Side-chain swaps in a nanobody against a bacterial SCP2 domain-containing protein

Target sequence: MPATLSLVDYFSVALPNILRQRAQHATAAGVNIRFVVTGRGGGTWTLRLRPPSACVVQGAEWKADLIVSITVPQMRHMLAGTFDARRAIARGDIDLRGDVSLLKHVAFLLQAQNPAGQTAQAL

Starting nanobody, numbered sequentially rather than by an antibody scheme: QVQLVETGGGLVQPGGSLKLSCAASGSTSGIDIMGWYRQAPGKQRELVATMDSNGRIYSEDSVKGRFTISRDNAKNTVYLQMNSLKPEDTAVYYCNALDLGGDIDSYWGQGTQVTVSS

The two are predicted to dock like this:
């Protein structure tokens, strides 16, 4: 993820496009996942990852199977593929509530758009 | 790779108790969060309880006060003490371990049957 792309633009534009490109993976688990991104430039978004199609909605309207509470800097690390989950949990920079087994699936969806940095500009 | 082996399931009368164990073996140095899930016939698998390596616990409301998760980090083993069992607790109970030591990986056991019936 480019350093200049806002998280609002990521969740409102880039991520919905990624989910559309990966529709089968994005809907396979049939779950909702919420990100509560704390700090300046953050916000709350809920990913609906269930048939017929995946989408991203601002806010906390739907029940979430996993809630990821994370700081803005750590969210940017996650999107850039430089996130150290173990250290972030130990420091209190991320809090996971609910079905934590979903974390791998979420990380796969978010990071796949930039595994080598080749698609960062598509955001 | 990580293997998870659950033990302790069985048939028990309502009001009874069981203690489930799950031992992780293999490349376990990155295991951080361990927990229990259950799946009843015809239903989706649901979270029961989790514990991270720091001892932080999350449990579903339906089991609070009756089920206690505990952990032996030296043995990479997580336990679920189930008291005051009810017929609605009947399910296959699955162990899950989340490896955070590199890429995020999730591992599942094969499950152990718990049946609460007279």
């Amino acid at each position: 993820m480019p350093a200049t792309l806002s998280l609002v633009d990521y969740f409102s534009v880039a991520l919905p496009n990624i989910l559309r490109q990966r529709a089968q993976h994005a809907t396979a688990a049939g779950v909702n996942i919420r990100f509560v991104v704390t700090g300046r430039g953050g916000g709350t978004w809920t990913l609906r990852l269930r048939p017929p199609s995946a989408c991203v909605v601002q806010g906390a309207e739907w029940k979430a199977d996993l809630i990821v509470s994370i700081t803005v800097p750590q969210m940017r690390h996650m999107l850039a593929g430089t996130f150290d989950a173990r250290r972030a949990i130990a420091r209190g920079d991320i809090d996971l509530r609910g079905d934590v087994s979903l974390l791998k699936h979420v990380a796969f969806l978010l990071q796949a758009q930039n595994p080598a940095g080749q698609t960062a500009q598509a955001l | 790779q990580v293997q998870l082996v659950e033990t302790g399931g069985g048939l028990v009368q309502p009001g009874g108790s069981l203690k489930l164990s799950c031992a992780a073996s293999g490349s376990t140095s990155g295991i951080d969060i361990m927990g229990w899930y259950r799946q009843a016939p015809g239903k989706q698998r649901e979270l029961v309880a989790t514990m991270d390596s720091n001892g932080r616990i999350y449990s579903e409301d339906s089991v609070k006060g009756r089920f206690t998760i505990s952990r032996d980090n030296a043995k990479n083993t997580v336990y679920l003490q189930m008291n005051s069992l009810k017929p609605e607790d009947t399910a296959v109970y699955y162990c899950n371990a989340l490896d955070l030591g590199g890429d995020i990986d999730s591992y599942w056991g094969q499950g152990t049957q718990v049946t609460v019936s007279s």

All structures and binding outcomes here are predictions from modelled complexes, not measurements.

1. The first design combines Leu100Tyr and Asp105Leu in the binder's CDR3, and predicted binding is much weaker. In the parent sequence, Leu100 rests against target Arg86 and Asp105 forms a salt bridge with target Lys104. Leucine cannot supply that charge, and tyrosine may be too bulky, but the variant has no reliable placement on the target and neither swap can be singled out.

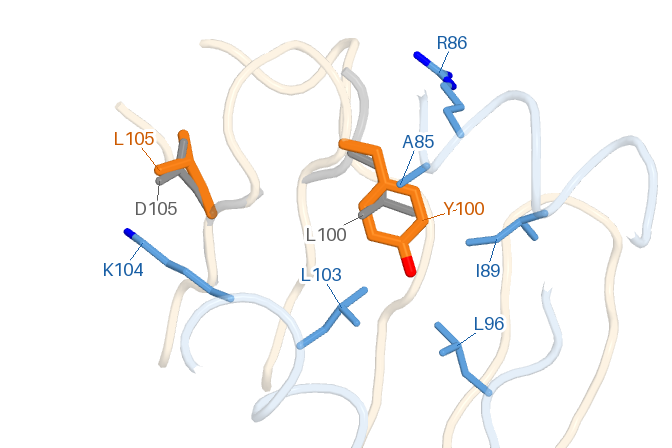
Leu100Tyr and Asp105Leu overlaid on the parent's pose near target Arg86 and Lys104, with old side chains gray, new ones orange and target residues blue. Only one of the repeated predictions is pictured each time, with dashes for its possible hydrogen bonds; the description keeps to bonds found in a majority of the models.

2. Ile33Leu in CDR1 and Arg56Ile in CDR2 are together disfavored by the calculation. The first reshapes a side chain that touches target Val100, while the second removes the charge that pairs with target Asp95. Either could matter, and the modelled complex is too uncertain to show new contacts.

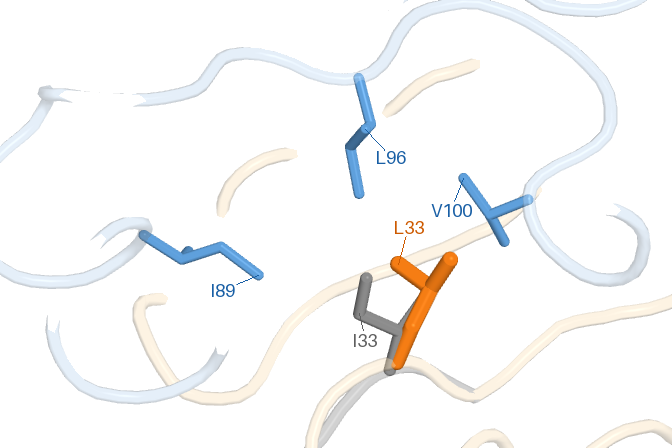
Ile33Leu overlaid on the parent's pose, with target Ile89, Leu96 and Val100.

3. For Ser106Phe in CDR3, the predicted effect is negative. The serine only grazes target Ser101 and Lys104. An aromatic ring may not fit this polar edge, although without a dependable pose that remains a guess.

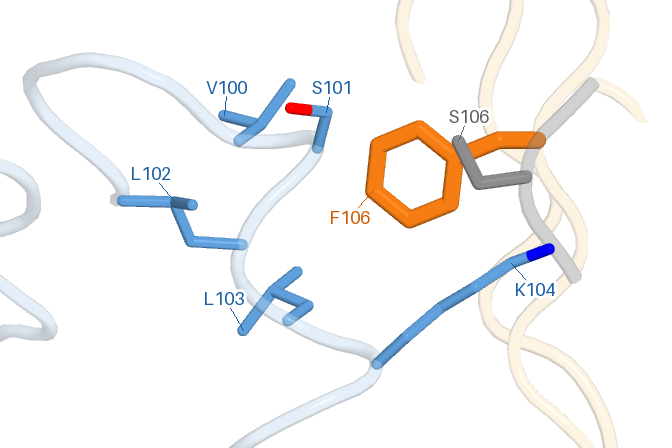
Ser106Phe beside target Ser101 and Lys104.

4. With Arg56Tyr and Tyr58Thr in CDR2, predicted binding is weaker. Tyrosine cannot reproduce the salt bridge to target Asp95, and threonine offers far less surface than the ring that lies over target Gly98. The model finds no convincing arrangement, and the two losses cannot be separated.

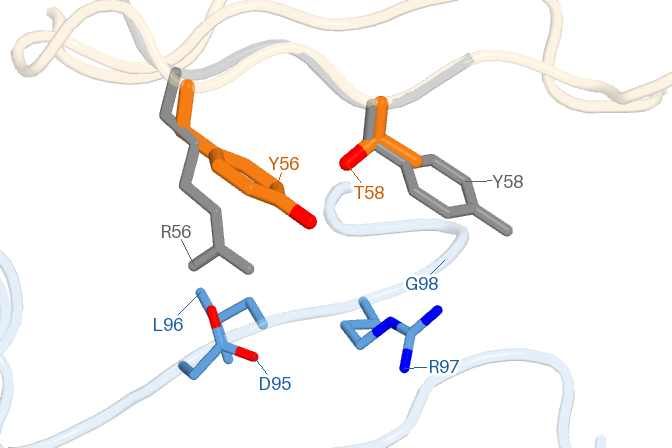
Arg56Tyr and Tyr58Thr overlaid on the parent's pose, with target Asp95, Arg97 and Gly98.

5. Asp105Trp alone is disfavored by the calculation. A large neutral ring replaces the carboxylate paired with target Lys104, and the binder's position becomes uncertain. Losing the charge is a plausible cause, though added bulk may contribute.

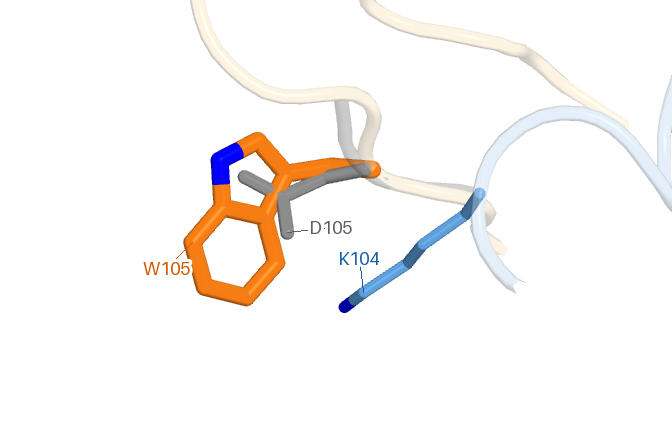
Asp105Trp overlaid on the parent's pose, with target Lys104.

6. Pairing Asp105Leu with Ser106Pro has a negative predicted effect. The salt bridge to target Lys104 is again impossible, and proline constrains the CDR3 backbone where serine brushes target Ser101 and Lys104. No trustworthy pose emerges, but the result fits a preference for aspartate at binder position 105.

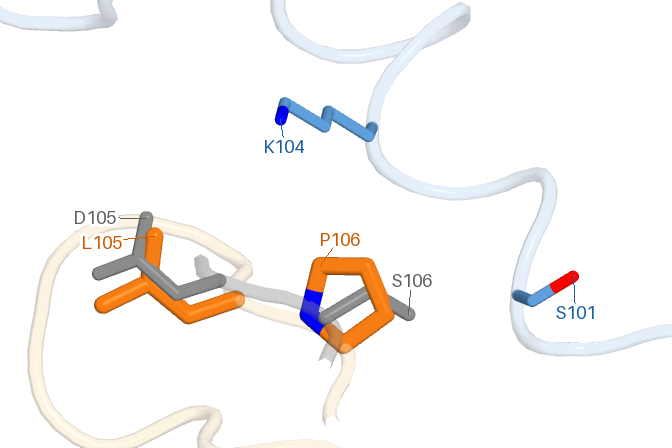
Asp105Leu and Ser106Pro near target Ser101 and Lys104.

7. Ser29Asn in CDR1 together with Arg56Glu makes predicted binding much weaker, with no well-defined complex. Ser29 hydrogen-bonds to target Arg86 through its backbone, which asparagine could in principle also do. Glutamate, however, would put a negative charge opposite target Asp95. Repulsion is a reasonable suspect, though Arg56 is never swapped alone.

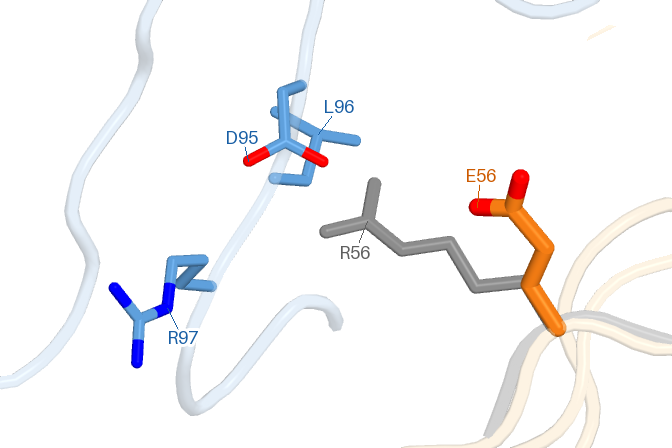
Arg56Glu overlaid on the parent's pose, with target Asp95, Leu96 and Arg97.

8. The calculation disfavors Thr50Leu in CDR2. Threonine makes only slight contact with target Val100, so a larger hydrophobic group could conceivably add packing. Instead the binder has no reliable placement, perhaps because leucine lacks room here.

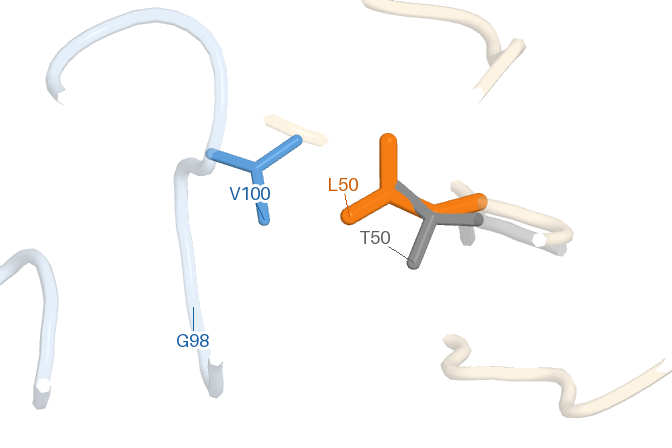
Thr50Leu with target Gly98 and Val100.

9. With Ile104Phe in CDR3, the modelled interface improves. Isoleucine touches target Leu103 and Lys104; phenylalanine keeps both and also reaches target Ala85 and Ala107. The broader ring appears to cover more of this largely nonpolar helical surface. This design becomes the parent sequence.

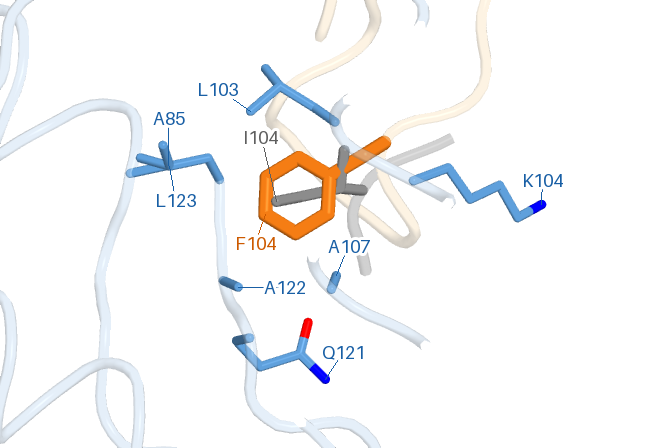
Ile104Phe among target Ala85, Leu103, Lys104 and Ala107.

10. Ser53Arg in CDR2 is favored by the calculation. Serine has no persistent target contact, and arginine arrives close to target Arg86, a normally repulsive pairing. Meanwhile, binder Asp32 and Asp99 gain salt bridges to Arg86, while binder Ser29 loses its hydrogen bond to it and binder Trp108 leaves target Ser101. The benefit may come from this rearrangement, since the new arginine's own contact does not explain it. The swap is carried forward.

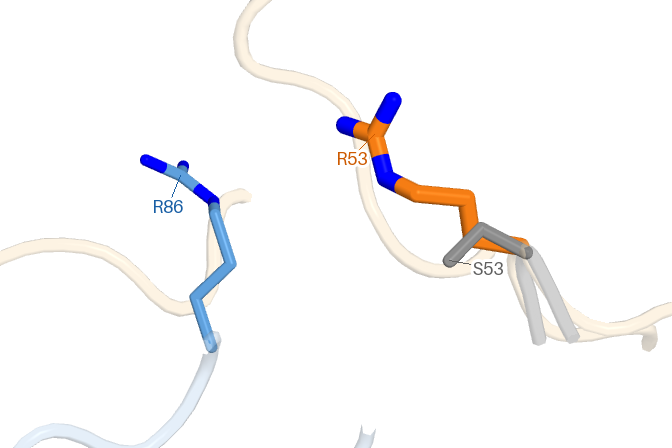
Ser53Arg beside target Arg86.

11. Asp99Tyr and Gly102Pro, both in CDR3, make predicted binding much stronger. Tyr99 gives up the salt bridge to target Arg86 and finds no steady partner. Pro102 gains a backbone hydrogen bond to target Gln111, where glycine had no lasting contact. Binder Gly30 and Asp32 also release Arg86, Asp32 moving against target Ile89, while binder Ser29 regains its bond to Arg86 and binder Arg53 settles against that residue. Proline may stiffen the loop in a useful shape, but the credit belongs to the pair. Both swaps enter the parent sequence.

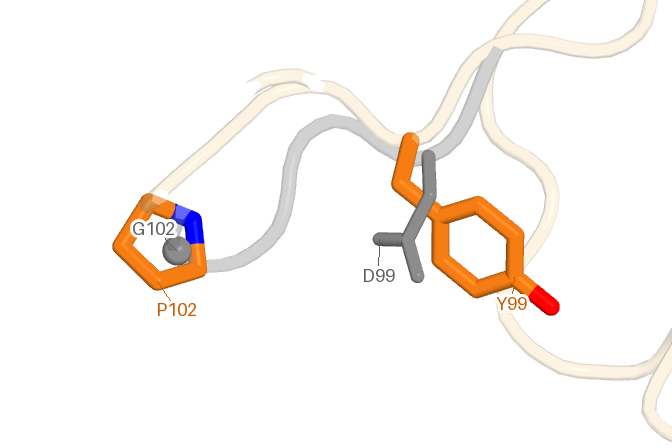
Gly102Pro and Asp99Tyr, with the old binder overlaid on the new pose and no target residue near enough to draw.

12. With Pro102Thr, the modelled interface deteriorates sharply. The backbone hydrogen bond to target Gln111 disappears, and threonine merely skims target Ala107 and Gln111. Since both glycine and threonine lack that bond, proline's ring probably helps hold the backbone in position to make it.

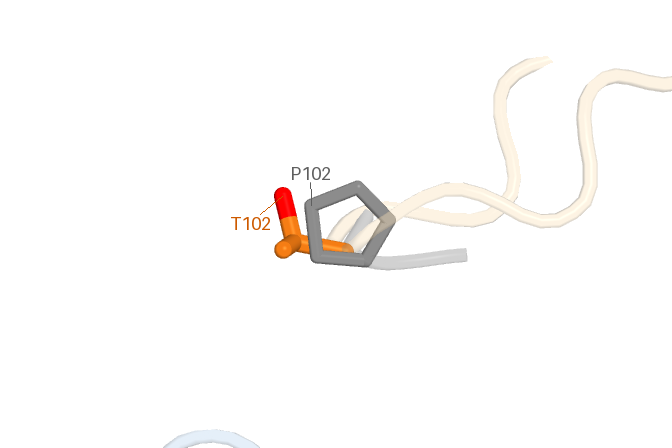
Pro102Thr, with no target residue near enough to draw.

13. Ile33Thr gives weaker predicted binding. Isoleucine contacts target Leu96 and Val100, whereas the smaller, polar threonine retains only Val100. The binder shifts, gaining contacts from CDR2 to target Ala90 and Gly92 but losing those from its Ser29, Asp32 and Tyr37 to target Arg86, Ile89 and Ser101, respectively. Isoleucine's particular hydrophobic shape seems to help seat the binder.

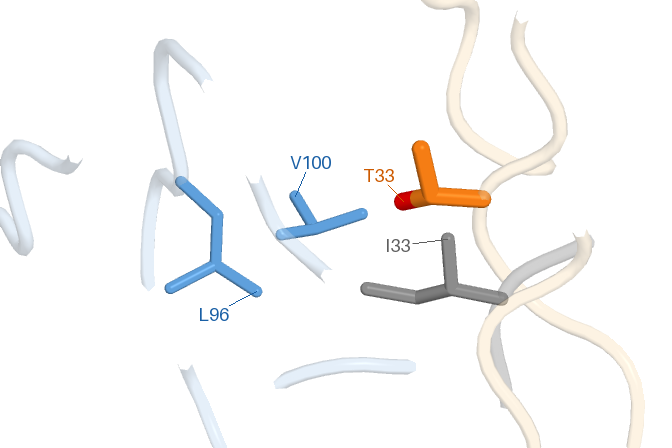
Ile33Thr with target Leu96 and Val100.

14. The predicted effect of Ser29Trp is negative. The backbone hydrogen bond to target Arg86 gives way to a glancing contact. Even a backbone bond can depend on the side chain, and a small residue probably lets CDR1 approach more closely.

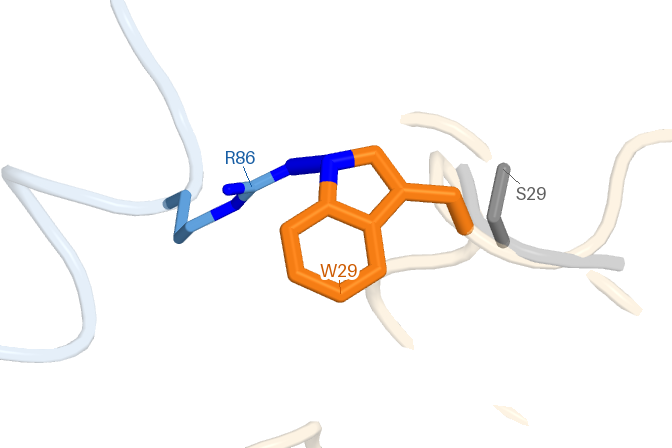
Ser29Trp beside target Arg86.

15. Asn54Phe in CDR2 and Leu98Tyr in CDR3 are strongly disfavored by the calculation. Phe54 lies against target Ile89 and Ala90, which asparagine scarcely reaches. Tyr98 keeps leucine's contact with target Val100, adds Ser101 and Leu103, and hydrogen-bonds to the backbone of target Val100 and Lys104. However, binder Arg53 leaves target Ile89, and the salt bridge from binder Arg56 to target Asp95 breaks. The rings may gain local contacts at the cost of the wider fit.

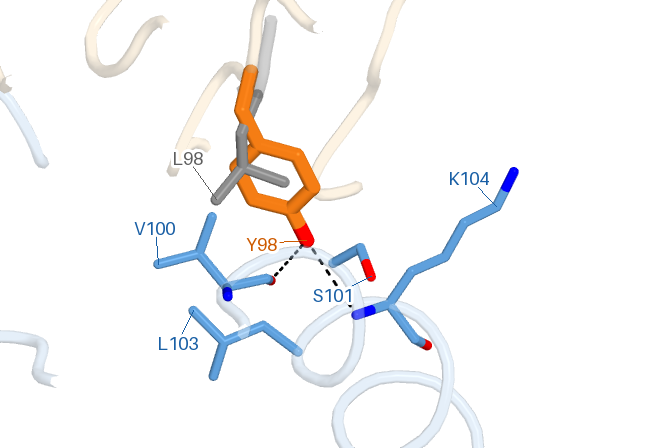
Leu98Tyr with target Val100, Ser101, Leu103 and Lys104.

16. With Asp103Phe and Phe104Leu in CDR3, predicted binding is much weaker. Binder position 103 trades a hydrogen bond to target Gln111 for a faint contact with target Lys104. Phe104 in the parent sequence spans target Met78, Leu103, Lys104, Ala107 and Leu110, but leucine reaches only Leu103 and Lys104, as isoleucine did. Binder Asp52 and Arg53 also lose target Ile89. Reduced coverage is a likely contributor, though the swaps are not separated.

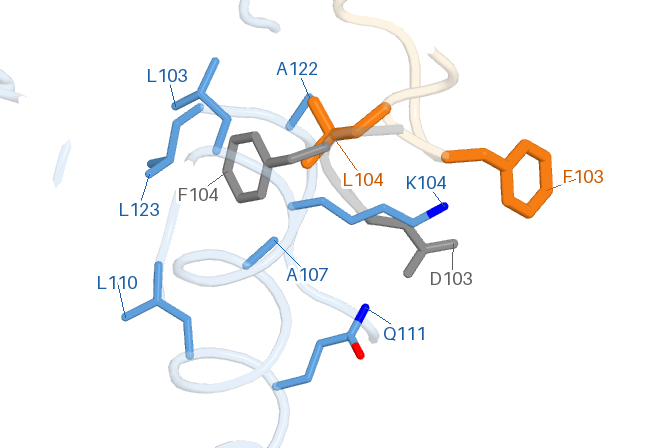
Phe104Leu and Asp103Phe with target Leu103, Lys104, Ala107, Leu110 and Gln111.

17. Asp52Glu in CDR2 has a strongly negative predicted effect. Aspartate sits against target Ile89. Glutamate, one carbon longer, hydrogen-bonds to the backbone of target Leu96 but brings its charge close to target Asp95. Repulsion plausibly outweighs both that bond and the new contacts between binder Asn54 and target Ile89.

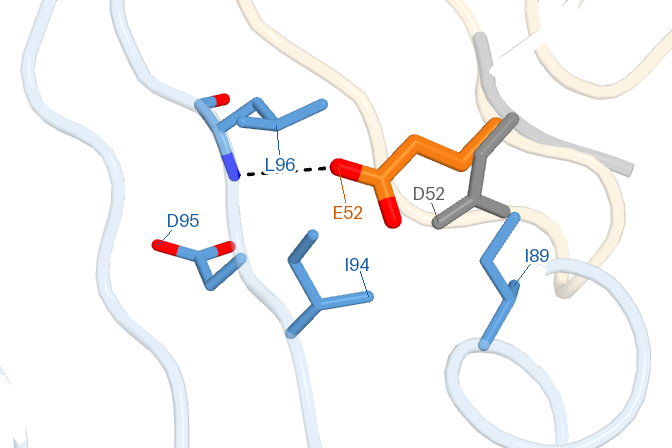
Asp52Glu with target Ile89, Asp95 and Leu96.

The best design overall is design 11, which carries Ser53Arg, Asp99Tyr, Gly102Pro and Ile104Phe. Its interface is modelled with confidence, and its predicted binding is much stronger than that of the starting nanobody.

Final sequence: QVQLVETGGGLVQPGGSLKLSCAASGSTSGIDIMGWYRQAPGKQRELVATMDRNGRIYSEDSVKGRFTISRDNAKNTVYLQMNSLKPEDTAVYYCNALYLGPDFDSYWGQGTQVTVSS

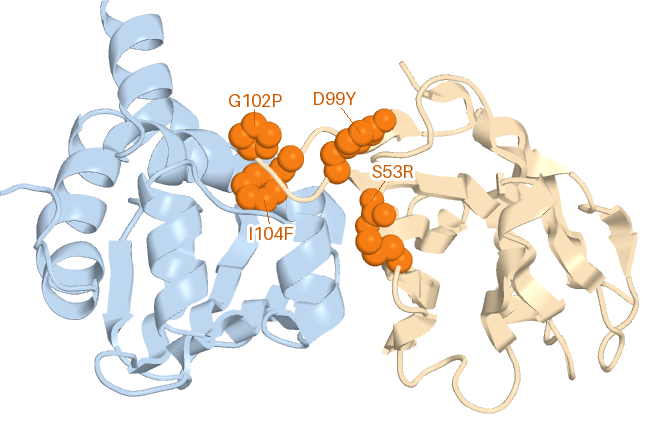
The final complex, with the target pale blue, the binder pale orange and the side chains that differ from the start as orange spheres.

Against this target, the predictions favor well-fitted hydrophobic side chains: an aromatic ring at binder position 104 for the patch around target Leu103, Ala107 and Leu110, and isoleucine at 33 for target Leu96 and Val100. Binder Leu100 adds packing around target Phe83, Ile89 and Ile94. The binder's Tyr37, Leu47, Tyr58 and Trp108 line the target stretch from Arg97 to Ser101, though none is tested alone.

Around these contacts, the predictions favor proline at binder position 102, with Asp103 beside it, for hydrogen bonds to target Gln111. They also favor a small residue at 29 and arginine at 53 near target Arg86, a positive charge at 56 opposite target Asp95, and the short aspartate at 52. Binder Asp105 appears worth keeping, although its salt bridge is evident only in the earlier pose.

The calculations argue against bringing negative charge toward target Asp95, shrinking binder residues 33 or 104, and adding bulk at 29, 50 or 106, or at 54 and 98 together. Extra contacts appear useful only when the rest of the binder stays well seated.